# Minibinder substitutions against a Strongyloidea WD domain, G-beta repeat protein

The target is a WD domain, G-beta repeat protein from Strongyloidea.

Target sequence: MVRVSPDGALFASASNDQSIIVWALQSKSVKATLREHEHVVECVEWAPDSALAPIRTEAGHKANGDLGAGPTHVVVSGSRDKMIKIWDALSGTVLFSLIGHDNWVRGLRFHPRGKFLVSVADDKTLRVWDLAQRRCAKTIDAHQHFVTSVGE

Starting binder sequence: NKEEELEELIFVIEILVMAFESFMPGSKEDKEELEESMSKYVEMFDESDEDYEEILEKFLEKFVELAKEFGYSKKEIKIIKKIFKELKQ

In silico complex, binder last:
Amino acid sequence: MVRVSPDGALFASASNDQSIIVWALQSKSVKATLREHEHVVECVEWAPDSALAPIRTEAGHKANGDLGAGPTHVVVSGSRDKMIKIWDALSGTVLFSLIGHDNWVRGLRFHPRGKFLVSVADDKTLRVWDLAQRRCAKTIDAHQHFVTSVGE
Amino acid sequence: NKEEELEELIFVIEILVMAFESFMPGSKEDKEELEESMSKYVEMFDESDEDYEEILEKFLEKFVELAKEFGYSKKEIKIIKKIFKELKQ
């Protein structure tokens, strides 16, 4: 349930109240609370450094901001609300969402070179997401006997 | 290069385990043992002169063998192979 950031400075935990809490590891103080999911958060992962560039591109970090580099600490979350959300973990804001699963999102993993995110959900699909384009690039349907009248 | 291939192998292992946990509910102990056994294959690749494709095929064979030992059905094993095939590309 708890995930440590790649630099070891922060950790993220999912709360039963539909939020994600980002903590500073050394001080054990709350850094941000992520509250946009509409249901229980099932999975949380930190983006590797290699994923920051495509995520910044999709989040539009070329617009007029003097802030420069864009988010430095990124969390992704999957929820029973069927949504995947990508967050700036320091500001607590949603950068964008990945929509397409038809049931609870159970797991998430980043590709090590950062261009893709893989998700699995109770709709019995595995999806590969292109982060820079904010779209599902591939769907692998795991059901041989999945019937649409069951589990909807 | 070998470092990138190792990262890809670890990623494939993580994805297969994650899909296994999500699509095929089983004992937590079985999944942890499966994960530990697959970690040894990563070590074999690091120590081996074998081609990455050969290691991947051995990995799939071992993963299927362990899944059968844990009592997973032929249908479940077919899904594992389908996921592996898609990730390989």

All structures and effects on binding are a prediction model's estimates, presumably reasonable but not measured.

## Helix 1 and the strand around target R109

Trial 1 makes the substitution E14S in binder helix 1, and computed binding holds level. Both glutamate and serine only graze target R109, which suggests that the charge contributes little here. The starting design remains the parent sequence.

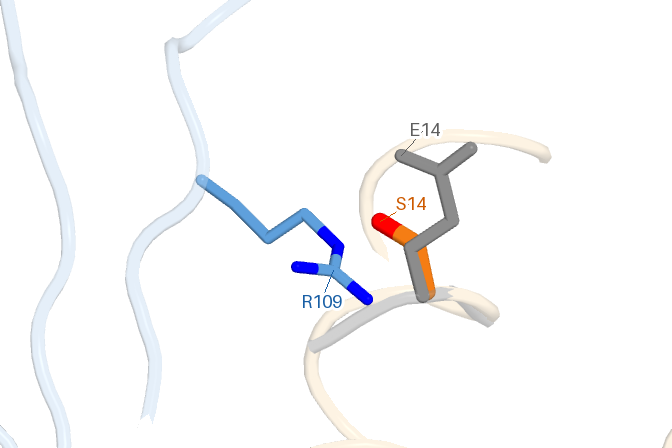
E14S beside target R109, with the old side chain in gray, the new one in orange and target residues in blue. These views use one predicted model apiece and draw its polar contacts as dashes; only those that persist from model to model count as bonds in the text.

Trial 2 introduces I15V, also in helix 1, and computed binding goes up. Valine packs against target R109 and V118 as isoleucine did, while binder I83 gains contact with target L126. The shorter hydrophobic side chain may let the helices settle more closely on the target. This variant becomes the parent sequence.

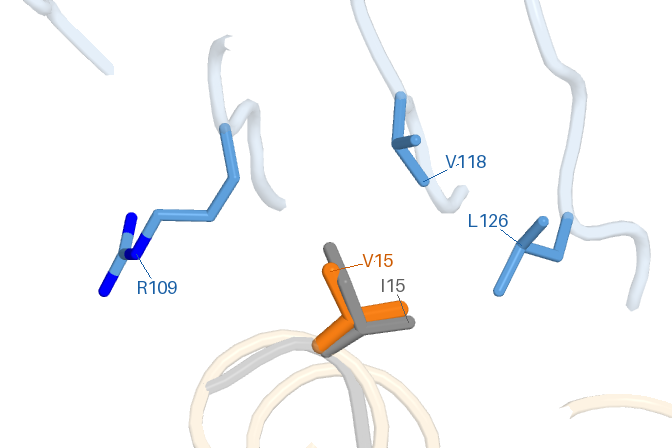
I15V with target R109, V118 and L126.

Trial 3 combines F11E in helix 1 with E76L in helix 4, and computed binding goes down sharply. In the parent sequence, F11 lies against target R109, F110, H111, P112 and V118, and E76 against target F146. The variant has no reliably predicted placement. Putting a charge on the largely nonpolar patch under F11 is a likely cause, although E76L may contribute. Both are discarded.

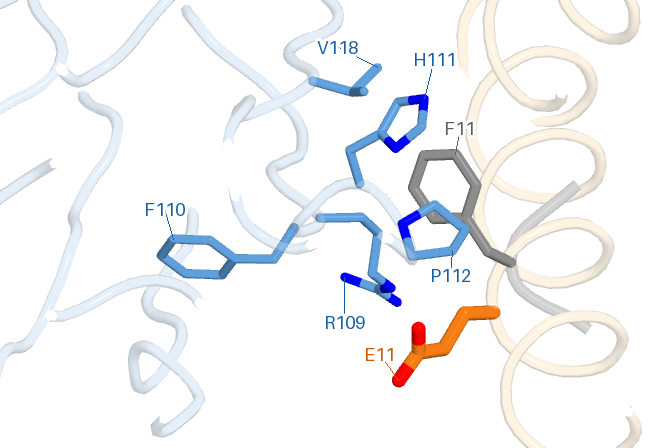
F11E with target R109, F110, H111, P112 and V118.

## The target's H111–R113 loop and the surface around V120

With E7R and F23Y, both in helix 1, computed binding goes down in trial 4. E7 rests on target P112, which arginine hardly reaches. F23 packs against target V120, K124, T125, L126 and A142; tyrosine adds hydrogen bonds to the backbone of T125 and L126 but stops packing on L126. Binder E8 and K82 also lose their packing on target H111 and I140, respectively. Either substitution could be responsible, and neither is kept.

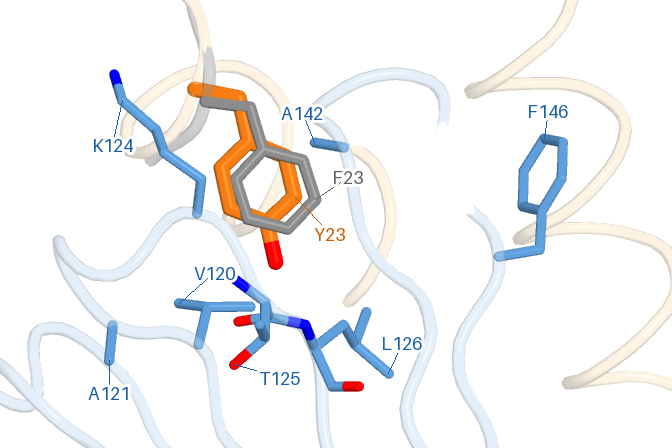
F23Y among target V120, K124, T125, L126 and A142.

Trial 5 pairs F23Y with E8R in helix 1, and computed binding goes down. E8 hydrogen-bonds to target H111 and forms a salt bridge with R113, whereas arginine loses both and brings a positive charge close to R113. Y23 makes the same backbone hydrogen bonds as before, but packs only on target V120 and K124. Charge repulsion and a poorly accommodated hydroxyl are both plausible costs. The parent sequence stands.

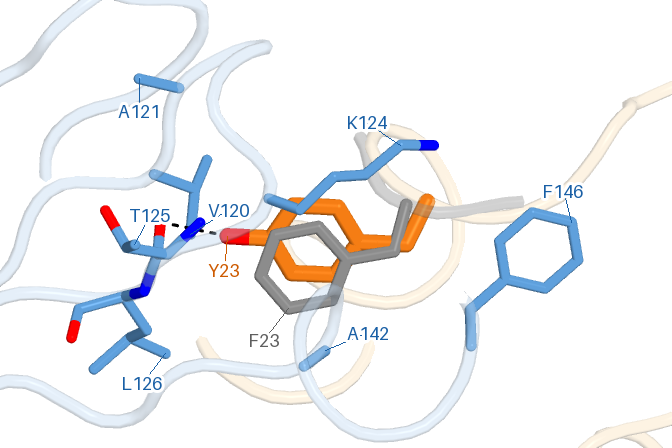
F23Y with target V120, K124, T125, L126 and A142.

Trial 6 places E4Q and E8Q in helix 1, leaving computed binding essentially unchanged. Position 4 loses its faint contact with target R113. Q8 gives up the R113 salt bridge but retains the hydrogen bond to target H111, and binder K75 gains contact with target H145. The hydrogen bond may therefore matter more than the charge at position 8. Neither substitution is carried forward.

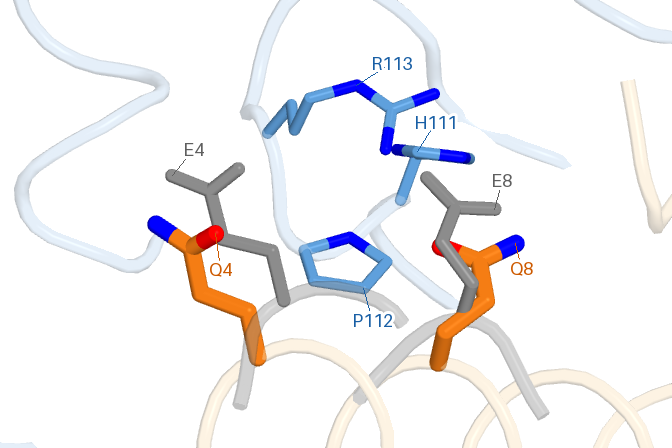
E8Q and E4Q beside target H111, P112 and R113.

In trial 7, F23L in helix 1 and E76D in helix 4 make no appreciable difference to computed binding. Leucine preserves the packing of F23 except at target L126, and the shorter D76 no longer reaches target F146. An aromatic ring thus appears dispensable at position 23, and lost L126 packing alone probably does not explain the tyrosine results. The parent sequence is retained.

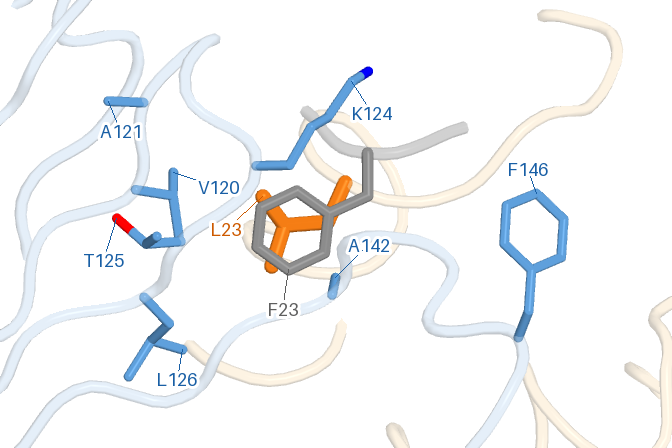
F23L with target V120, K124, T125, L126 and A142.

## Helices 1 and 4 across the target's strands and loops

Computed binding, after trial 8 introduces S37E in helix 2 and E76N in helix 4, goes up. Position 37 has no persistent target contact with either residue, and N76 loses the packing on target F146. Elsewhere, binder E4 gains packing on target R113 and binder F11 on target F116, while binder Q89 loses a hydrogen bond to target K138. The contacts of the substituted residues do not explain the gain. Both enter the parent sequence.

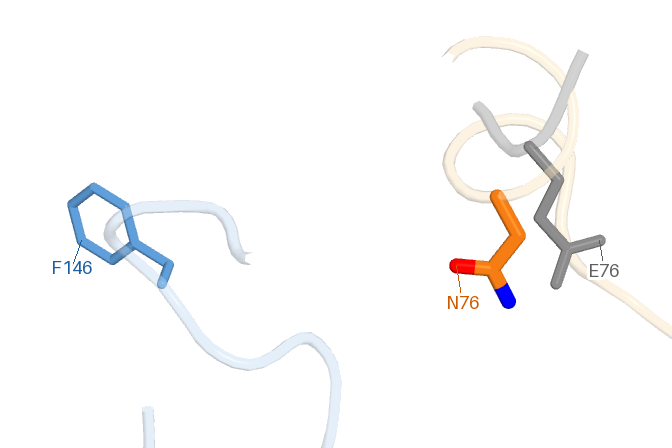
E76N near target F146.

Trial 9 tests F11D in helix 1 with K75T in helix 4, and computed binding goes down steeply. Of the patch that F11 covers, aspartate reaches only target P112, and binder E4, E7 and E8 also lose contacts with the target's H111–R113 loop. Position 75 merely trades a glancing contact with target Q144 for one with F146. Together with trial 3, this suggests that position 11 needs a large nonpolar side chain, though neither trial isolates it. The pair is dropped.

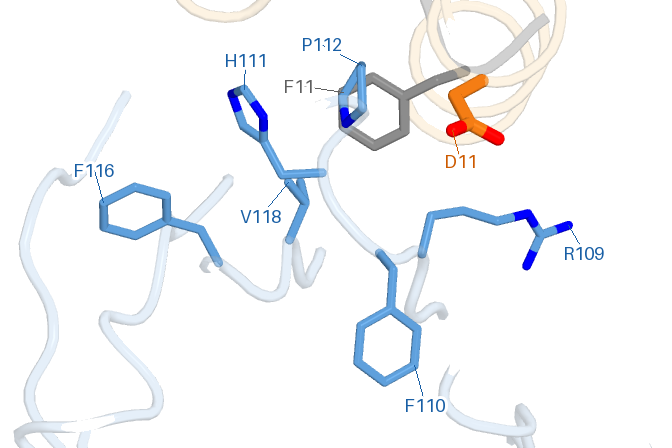
F11D with target R109, F110, H111, P112, F116 and V118.

Trial 10 brings together V17I in helix 1 and K75H in helix 4, and computed binding goes up. Position 17 stays clear of the target. Where lysine only brushed target Q144, histidine packs on H143 and Q144 and hydrogen-bonds to the backbone of A142 and H143, although binder F11 loses target F116. A compact ring with polar nitrogens plausibly suits this loop better than a flexible lysine, but a contribution from V17I cannot be excluded. Both are carried forward.

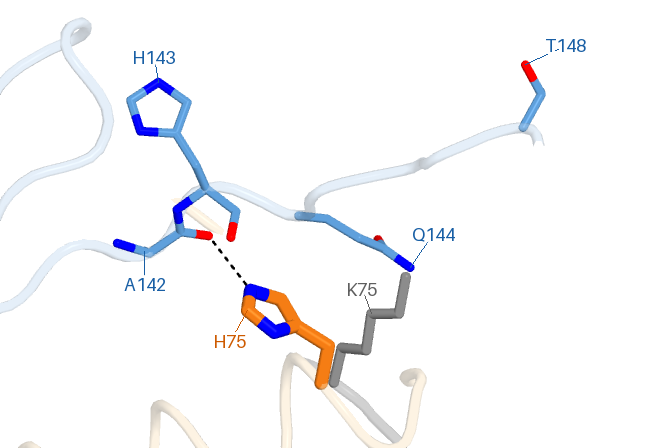
K75H beside target A142, H143 and Q144.

With S22N in helix 1 and I79V in helix 4, computed binding goes up in trial 11. Asparagine keeps serine's contact with target V120 and extends to R106. Valine packs on target A142 as isoleucine did, and binder F11 regains target F116. Longer reach at position 22 or less bulk at 79 may improve the fit. The double variant becomes the parent sequence.

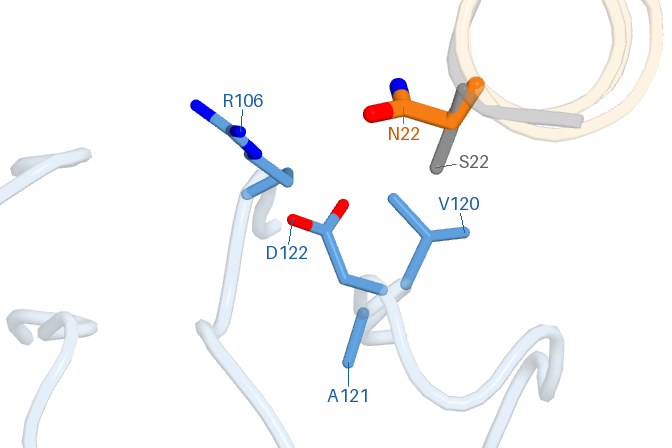
S22N with target R106, V120, A121 and D122.

## Charged positions near target R109 and R113

Trial 12 makes the single substitution E21R in helix 1, and computed binding goes down by a wide margin. Neither residue contacts the target steadily, yet binder E4 loses its packing and backbone hydrogen bond with target R113, and binder F11 loses target R109. Direct contacts at position 21 do not explain this; the charge reversal may be unfavorable near a surface bearing R106 and R109. E21 stays.

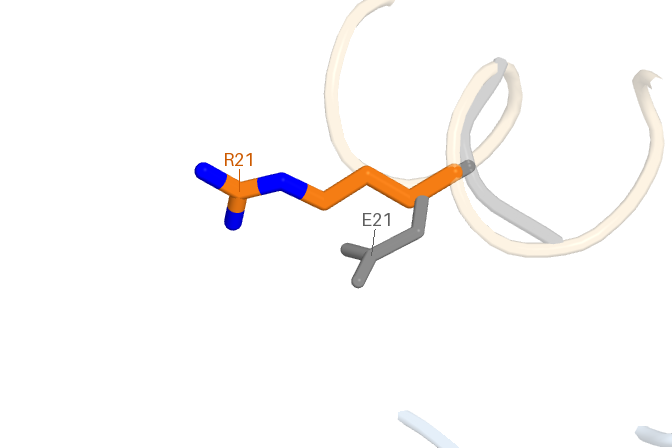
E21R, with no target residue close enough to be drawn.

Trial 13 combines E8I in helix 1 with F70Y in helix 3, and computed binding goes down. Isoleucine cannot make glutamate's hydrogen bond to target H111 or its salt bridge with R113, and only skims P112 and R113. Binder E4 forms a salt bridge with R113 in place of its earlier contacts there, and binder F11 loses target F116. Position 70 remains off the interface. Neither substitution is adopted.

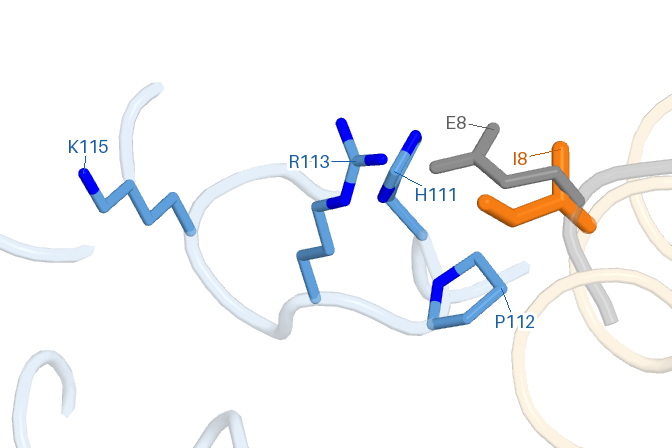
E8I with target H111, P112, R113 and K115.

When trial 14 pairs E8I with K74E in helix 4, computed binding goes down. I8 only grazes target H111 and P112, binder E4 and F11 shift as in trial 13, and position 74 makes no lasting target contact. The same result with different partners points to the lost polar interactions at position 8, consistent with the tolerated E8Q. The parent sequence is unchanged.

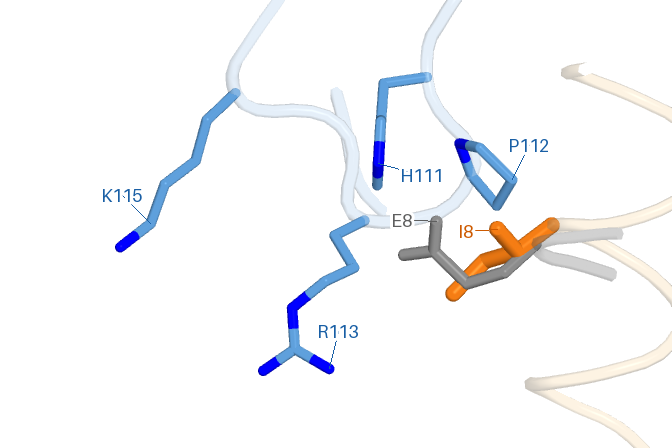
E8I beside target H111, P112, R113 and K115.

Trial 15 joins E21R with K74E, and computed binding goes down sharply. R21 now lies close to the like charge of target R109, while position 74 stays away from the target. Binder E4 and H75 lose hydrogen bonds to target R113 and A142, respectively, although binder K82 gains one to the backbone of target D141. Since E21R alone also causes a large fall, it is the probable cause, perhaps through repulsion. Both are rejected.

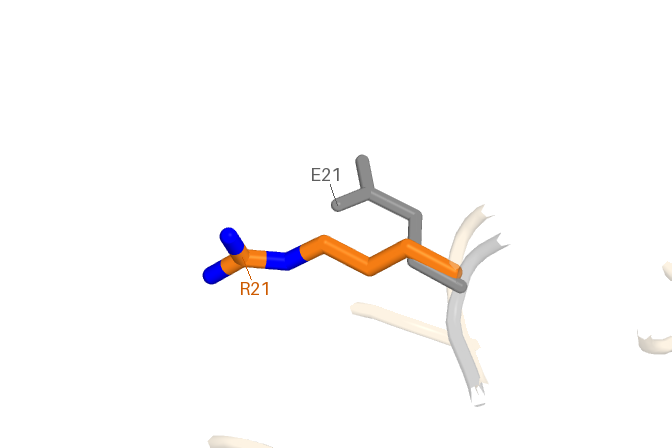
E21R, shown without target residues because none is near enough to draw.

## The whole interface

The best design comes from trial 11 and carries I15V, V17I, S22N, S37E, K75H, E76N and I79V. Its computed binding is far above that of the starting design, and its interface is predicted with confidence.

Final binder sequence: NKEEELEELIFVIEVLIMAFENFMPGSKEDKEELEEEMSKYVEMFDESDEDYEEILEKFLEKFVELAKEFGYSKHNIKVIKKIFKELKQ

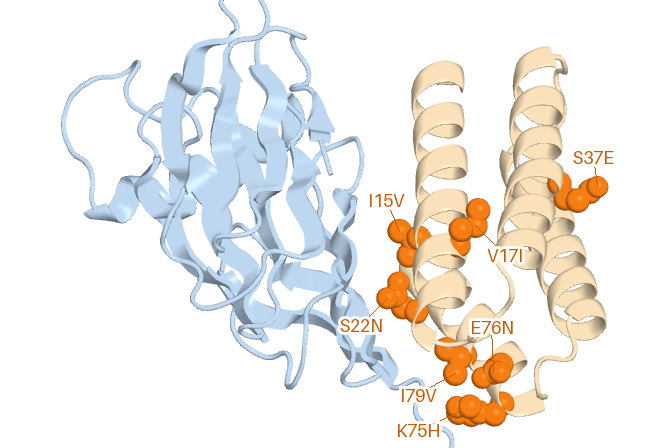
The final complex, with the target in pale blue, the binder in pale orange and side chains that differ from the start as orange spheres.

The predictions favor a nonpolar face on binder helix 1. F11 covers target R109–P112, F116 and V118, and the compact V15 lies on R109. M18, never varied, spans target G107–R109 and V120. Position 23 accepts phenylalanine or leucine near target V120 and A142. At the polar margins, the predictions favor glutamate or glutamine at binder position 8 to hydrogen-bond with target H111, and the best design has N22 reaching target R106.

On helix 4, the favored arrangement sets H75 against the target's A142–Q144 loop and V79 on A142, though each arrives with another substitution. The unvaried binder residues K82, I83 and E86 pack around target I140, with E86 forming a salt bridge to K138.

The predictions most clearly disfavor arginine at binder position 21, despite its lack of steady contact. From paired substitutions, they also argue against acidic residues at 11, arginine or isoleucine at 8 and, less certainly, tyrosine at 23 and arginine at 7.